# Designing a minibinder for a sheet edge of TsaE

An exposed β-strand edge poses a mixed chemical problem. Its backbone needs hydrogen-bond partners, while the side chains around it may be oily, charged or both. The site considered here, on the tRNA threonylcarbamoyladenosine biosynthesis protein TsaE from the Patescibacteria group, combines such an edge with a largely hydrophobic loop and several arginines.

Target sequence: MDFSNNITTKKPEETARVGEELAHHLMNRGGAILCLYGQLGAGKTTFTQGFARGLGITTRLLSPTFIIVRRYQIPKNNFFLNHVDLYRLQTLPEMEGIGLPEIFSDCASYTVIEWAERLGELLPKNRIDVHFRTAQDDTHDIRIEGLV

Starting minibinder, 94 residues: MRRFTAGDASIEAEMFRDFDGPIFLILRETYRPSGSDEESELVVIVAVNSEDELKEAVDEAREFFGAVDSEDVLELSDNFGDIYDYFLDLFRRR

A model of the two together, with the target as the first chain:
Amino acid sequence: MDFSNNITTKKPEETARVGEELAHHLMNRGGAILCLYGQLGAGKTTFTQGFARGLGITTRLLSPTFIIVRRYQIPKNNFFLNHVDLYRLQTLPEMEGIGLPEIFSDCASYTVIEWAERLGELLPKNRIDVHFRTAQDDTHDIRIEGLV
Amino acid sequence: MRRFTAGDASIEAEMFRDFDGPIFLILRETYRPSGSDEESELVVIVAVNSEDELKEAVDEAREFFGAVDSEDVLELSDNFGDIYDYFLDLFRRR
Repeated sequence: MDFSNNITTKKPEETARVGEELAHHLMNRGGAILCLYGQLGAGKTTFTQGFARGLGITTRLLSPTFIIVRRYQIPKNNFFLNHVDLYRLQTLPEMEGIGLPEIFSDCASYTVIEWAERLGELLPKNRIDVHFRTAQDDTHDIRIEGLV
Repeated sequence: MRRFTAGDASIEAEMFRDFDGPIFLILRETYRPSGSDEESELVVIVAVNSEDELKEAVDEAREFFGAVDSEDVLELSDNFGDIYDYFLDLFRRR
């Protein structure tokens, strides 16, 4: 898959496939921080499910109401997946208080952040930005920046 | 912090309430299968705004921990009533 171009998806499984293939691309290159941006329903959680699947995590990733952070050990690997969803948080002190800066400094993890717009000054400098948009015909556009 | 154990699996449960915003529940599962030197770890952080949200939030977290294909982890998931009671007691200690 060519990640340097805008990717258009027509079905949720196509969006999940993009996430899965990006995980395969990153898996032997050290950790990464993925910052996801976009409106509710634009495909962020579906992408994250595919990304987790590409790391070998088969746990269902529902859009939880109360869970902010989920940390999974990647099978047969010393690395972790951190799934962070900032929808419920409002302030930088809250985000610092639950240890996000420490999560971002962990070189042995893949971190996926939904609602990364809320990070403000906590936004990691070494990151991959993934922008999600719903197009006019209900297809979804995915743009990935900061890869390589 | 309180620890809940079933066989080779355990959950450490902790509440963090140092801010005027939501109260954070931290659940750390560890699982060390028999005959292995390796440990696996699963961490969930939950945010609740009030006691009214506590049961639903703990139930949501329980679904997360019941997904591992292990009898000990499934049995530990059955202890979530005790985890809820622990958090409820902590919530009411003001």

In the starting design, the binder's fourth strand pairs with the target's backbone from F66 to Q73. The binder's first helix lies against the target loop P64–I67, and binder F16, F19, P22 and F24 meet a patch formed by target L89, E94, G97 and I98.

All structures and outcomes are computed rather than measured, with each effect judged by comparing predicted interfaces. Every mutation is in the binder, and each trial builds on, and is compared with, the best design so far.

## The pairing strand and its neighbouring helix

Problem 1. Should I expect L42I/E60A to boost binding?

Solution. No, expect a steep decline. Before the change, binder L42 rests against target Y72, and binder E60 hydrogen-bonds to the backbone of target T65, F66 and I67. The variant cannot be placed reliably on the target. Alanine cannot make those side-chain bonds, which is a plausible cause, but either mutation could contribute.

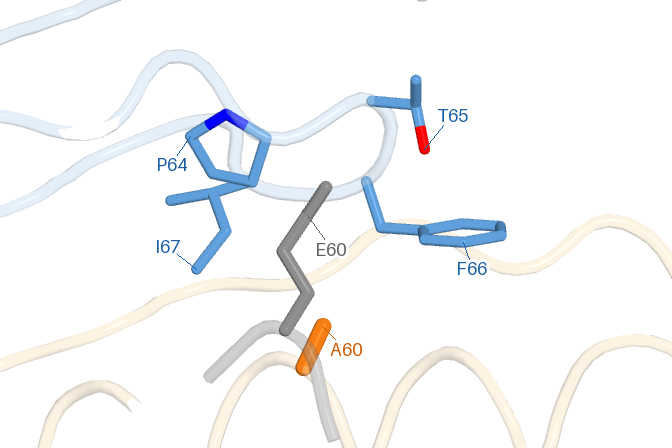
E60A beside target P64, T65, F66 and I67, with the old side chain in gray, the new one in orange and target residues in blue. Here and below, any dashes link polar atoms that lie close in one sampled model; only those that persist from model to model count as bonds in the text.

Problem 2. What is the call on A47F/V48F: keep, cut or indifferent?

Solution. Cut; predicted binding worsens greatly. Binder A47 sits against target I68, and its backbone bonds to target F66 and R88, both of which binder V48 only grazes. With the phenylalanines, no dependable binding arrangement emerges. The rings may be too bulky for this end of the strand.

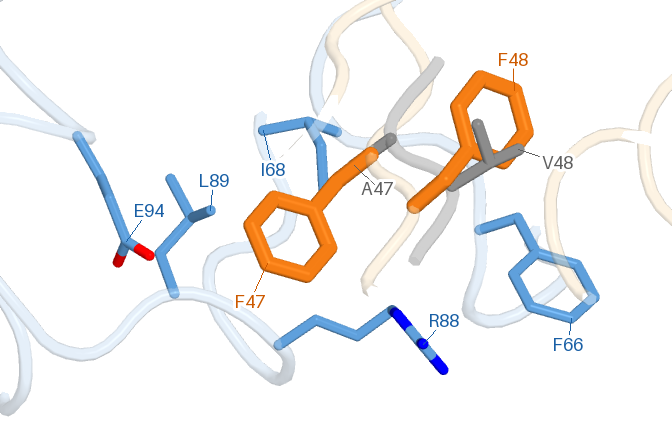
A47F/V48F with target F66, I68, R88, L89 and E94.

Problem 3. Is the E56R/E60L variant predicted to be the better binder?

Solution. No, it is predicted to be far worse. Both binder glutamates originally touch target F66, and the variant's position on the target is uncertain. Leucine cannot replace the hydrogen bonds of binder E60, and arginine adds positive charge to an arginine-rich site. Either could matter.

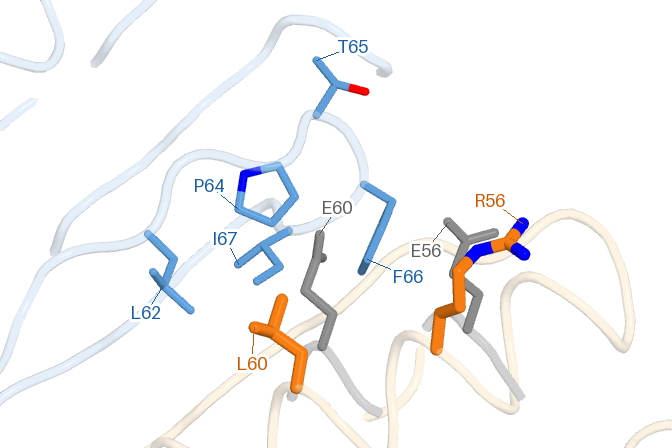
E56R/E60L with target L62, P64, T65, F66 and I67.

## The binder loop at the rim

Problem 4. Does D18N raise, lower or preserve binding?

Solution. It roughly preserves predicted binding and is not carried forward. Binder D18 has no stable contact with the target, and N18 just brushes target P93 and G97. Removing this peripheral charge seems to matter little in the starting design.

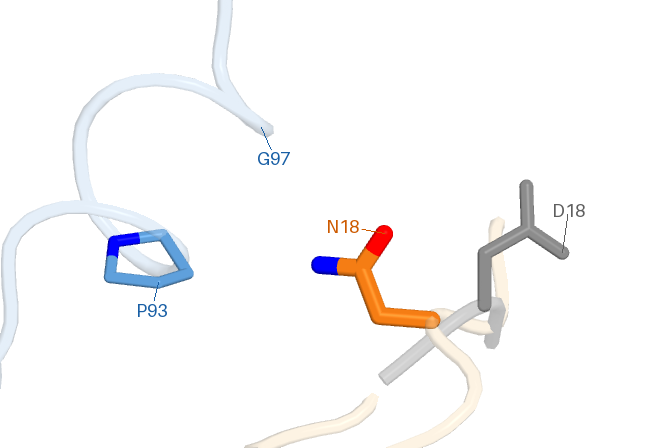
D18N with target P93 and G97.

Problem 5. Should I expect G21Y to strengthen binding?

Solution. No, expect a large drop. Binder G21 lightly touches target E94, whereas the tyrosine variant has no trustworthy placement. Glycine permits backbone shapes that other residues resist, so tyrosine may distort the loop or simply crowd the target.

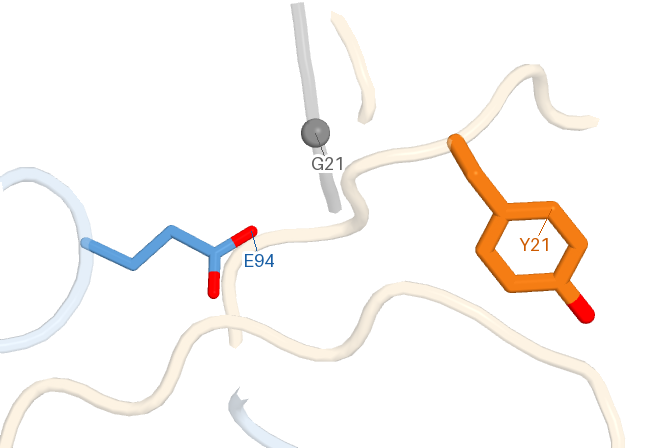
G21Y near target E94, with the variant laid onto the earlier design's pose.

## Side chains along the shared sheet

Problem 6. Is V43T/V44I one to keep, cut or regard with indifference?

Solution. Keep; modelled binding improves, making this the best design so far. Binder T43 retains the backbone pairing with target R71 but loses valine's packing against it. Binder I44 keeps the contact with target I67 and also reaches R70. Nearby, binder F64 trades target Y72 for P64 and I67. Both new residues are β-branched and suit a strand, and isoleucine's extra carbon may fill spare room, though this trial cannot divide the credit.

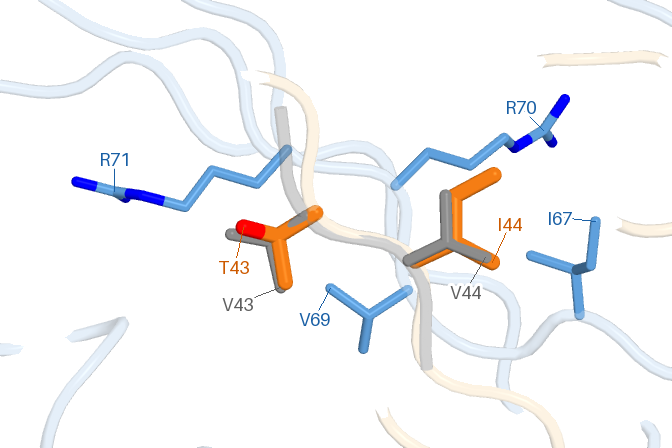
V43T/V44I with target I67, V69, R70 and R71.

Problem 7. Is E60M predicted to improve on the V43T/V44I design?

Solution. No, it is predicted to bind much less well. Methionine lies against target P64, F66 and I67, but glutamate's hydrogen bonds to the loop backbone disappear and the binder shifts. This single mutation suggests that hydrophobic contact cannot substitute for a polar anchor here.

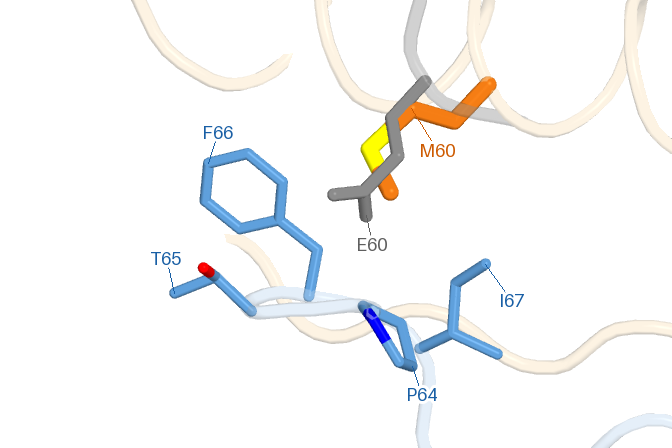
E60M with target P64, T65, F66 and I67.

Problem 8. Does L42I/F91R raise, lower or preserve binding?

Solution. It sharply lowers predicted binding. Binder residue 42 touches target Y72 as either leucine or isoleucine, and residue 91, in the binder's second helix, has no lasting target contact in either form. Binder E41 loses target F80, and binder I44 loses target R70. These modest changes do not explain so large a decline. An effect on the binder's own fold is possible.

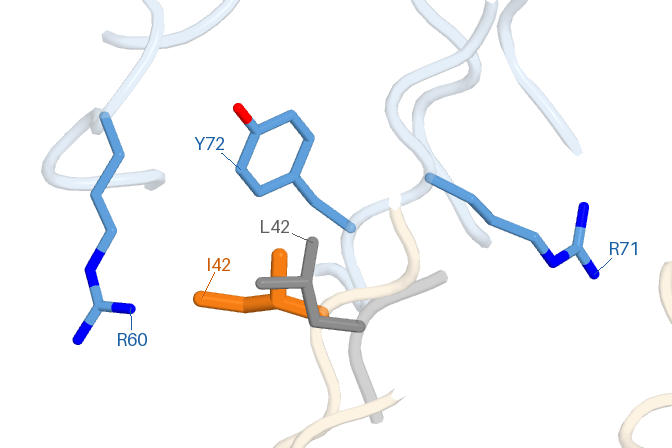
L42I with target R60, R71 and Y72.

## Around the target's arginines

Problem 9. Should I expect a boost from N49S/F64E?

Solution. No, expect weaker binding. Binder S49 gains a hydrogen bond to target R88, which N49 hardly reaches. Binder E64 forms a salt bridge with target R70 but lacks phenylalanine's contact with target P64, and binder I44 loses its contact with R70. Exposed polar groups already bond well with water, so the new pairings may not repay the loss of the ring.

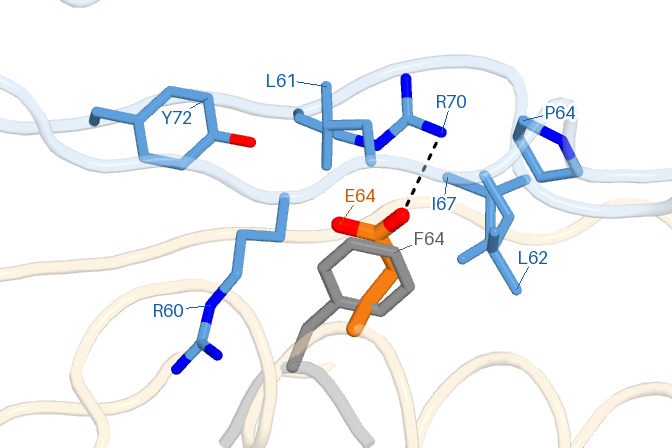
F64E with target R60, L61, L62, P64, I67, R70 and Y72.

Problem 10. What is the call on E53R: keep, cut or indifferent?

Solution. Cut; computed binding becomes far worse. Binder residue 53 still touches target F66, but its salt bridge with target R88 is gone, as is the bond from binder A47's backbone to R88. The glutamate probably holds that arginine in position, whereas another positive charge would repel it.

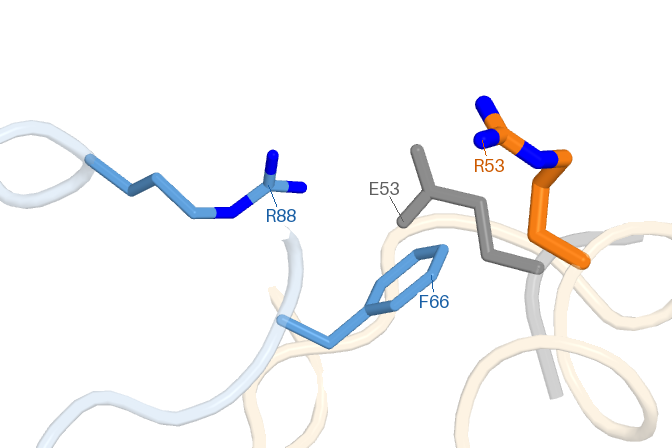
E53R with target F66 and R88.

Problem 11. Is F19L/F64R predicted to give the better binder?

Solution. No, the prediction is much worse. Beforehand, binder F19 skims target P93 and G97, while binder F64 nestles against target P64, I67 and R70. The variant yields no convincing complex. Repulsion between the new arginine and target R70 is plausible, but F19L may also contribute.

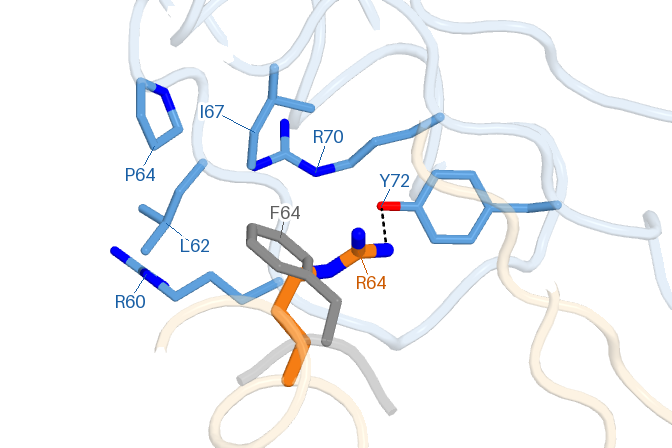
F64R with target R60, L62, P64, I67, R70 and Y72.

## The rim, the helix face and the hydrophobic contacts

Problem 12. With V43T/V44I in place, does D18N raise, lower or preserve binding?

Solution. It raises predicted binding, so D18N joins the best design so far. Neither D18 nor N18 holds a consistent target contact here. Elsewhere, binder E41 gains packing against target Q73, and binder F64 against target R60. The same mutation is neutral in trial 4, and its own contacts do not explain the difference.

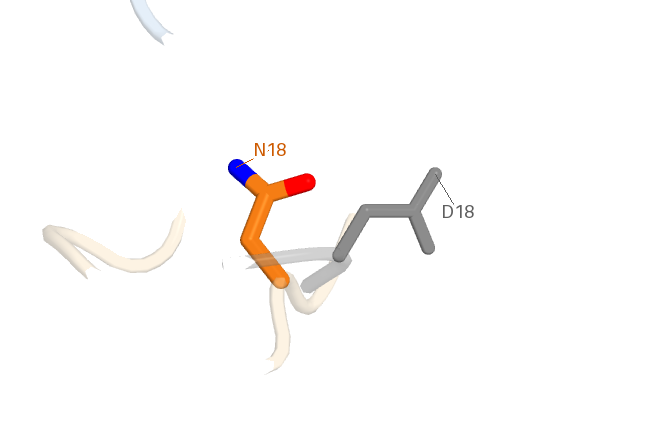
D18N, with no target residue close enough to be drawn.

Problem 13. Should I expect E60Q/F64Y to boost binding?

Solution. No, expect a decline. Binder Q60 keeps the hydrogen bonds to the backbone of target T65 and F66 but loses the one to I67. Binder Y64 adds a hydrogen bond to target R70 while giving up contact with target R60 and L62. Glutamine appears to be only a partial mimic of glutamate, although either mutation could account for the loss.

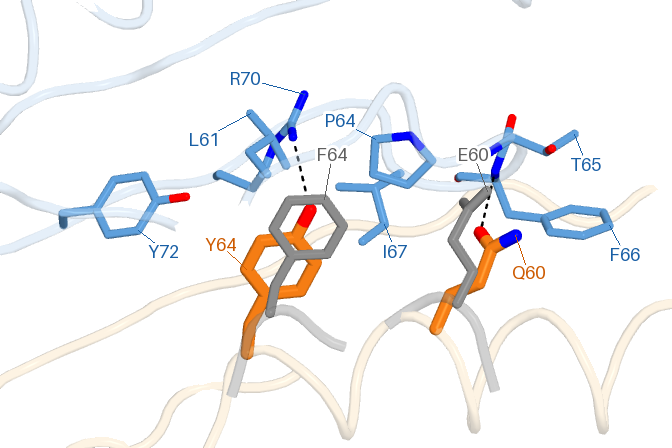
E60Q/F64Y with target L61, P64, T65, F66, I67, R70 and Y72.

Problem 14. Keep, cut or indifferent: where does I44V fall?

Solution. Cut; predicted binding worsens. Valine still touches target I67 but no longer reaches target R70, and binder E63 and F64 lose contacts with target R60. Because binder T43 stays in place, this reversal isolates position 44 and supports the idea that isoleucine's extra carbon is useful.

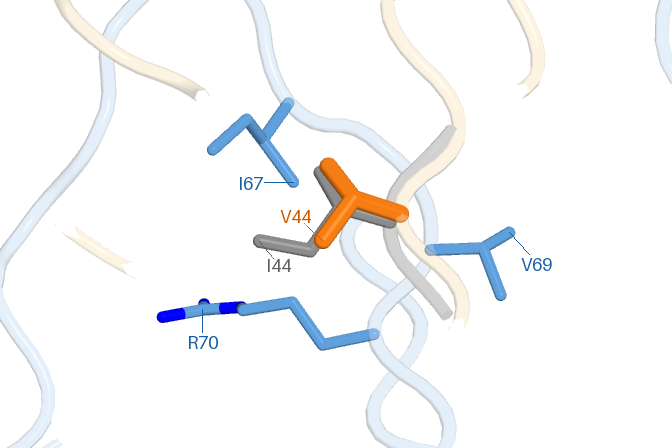
I44V with target I67, V69 and R70.

Problem 15. Is the F24A/G66Q variant predicted to be the better binder?

Solution. Yes, it is predicted to be better, and both mutations are carried forward. Binder F24 touches target I68, L89 and I98, whereas A24 touches only I98. Binder residue 66 makes no persistent target contact before or after. Meanwhile, binder T43, V46 and F64 regain packing against target R71, I67 and Y72, respectively. Removing the ring may let the binder settle more comfortably, and replacing glycine may steady its helix, but the two effects are not separated.

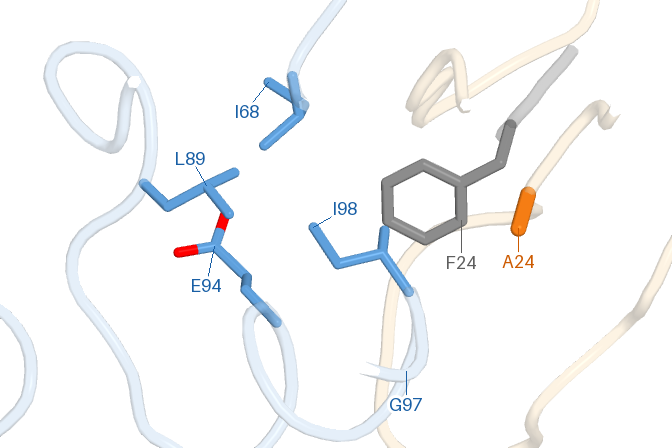
F24A with target I68, L89, E94, G97 and I98.

Problem 16. Does F64Y alone raise, lower or preserve binding?

Solution. It lowers modelled binding and is dropped. Tyrosine keeps the contacts with target I67 and R70 and adds hydrogen bonds to R70 and the backbone of target L62. However, it loses phenylalanine's contacts with target R60, L61 and Y72, and binder A67 also loses R60. Accommodating the hydroxyl may cost more in packing than its bonds return.

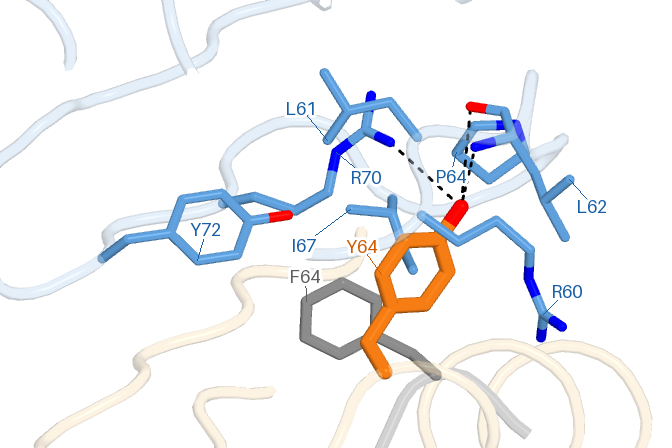
F64Y with target R60, L61, L62, P64, I67, R70 and Y72.

## The whole interface

The best design overall carries D18N/F24A/V43T/V44I/G66Q. It has a confidently modelled interface and is predicted to bind far better than the starting design.

Final sequence: MRRFTAGDASIEAEMFRNFDGPIALILRETYRPSGSDEESELTIIVAVNSEDELKEAVDEAREFFQAVDSEDVLELSDNFGDIYDYFLDLFRRR

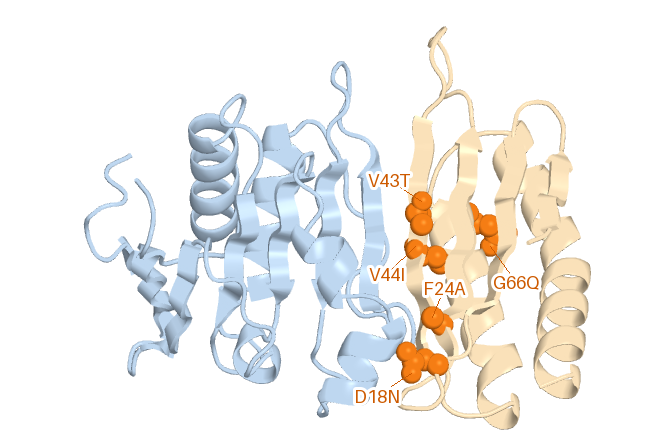
The final complex, with the target in pale blue, the binder in pale orange and side chains that differ from the start as orange spheres.

The predictions favor a binder strand, residues 41–47, that pairs with the target's sheet edge, with isoleucine at 44 reaching target I67 and R70. On the binder helix, they favor glutamate at 60 to bond with the backbone of target T65–I67, glutamate at 53 to pair with target R88, and phenylalanine at 64 to lie against target I67 and R70. A large side chain at binder position 24 appears unnecessary, at least alongside G66Q, and the benefit of asparagine at 18 depends on the surrounding design.

The predictions argue against a nonpolar side chain at binder position 60, a positive charge at 53 and tyrosine in place of the loop glycine at 21. A47F/V48F and L42I/F91R are also disfavored, though only as pairs. Every variant with a more polar residue at binder position 64 fares worse, even when it gains a hydrogen bond or salt bridge, so the predictions favor keeping a plain aromatic ring there.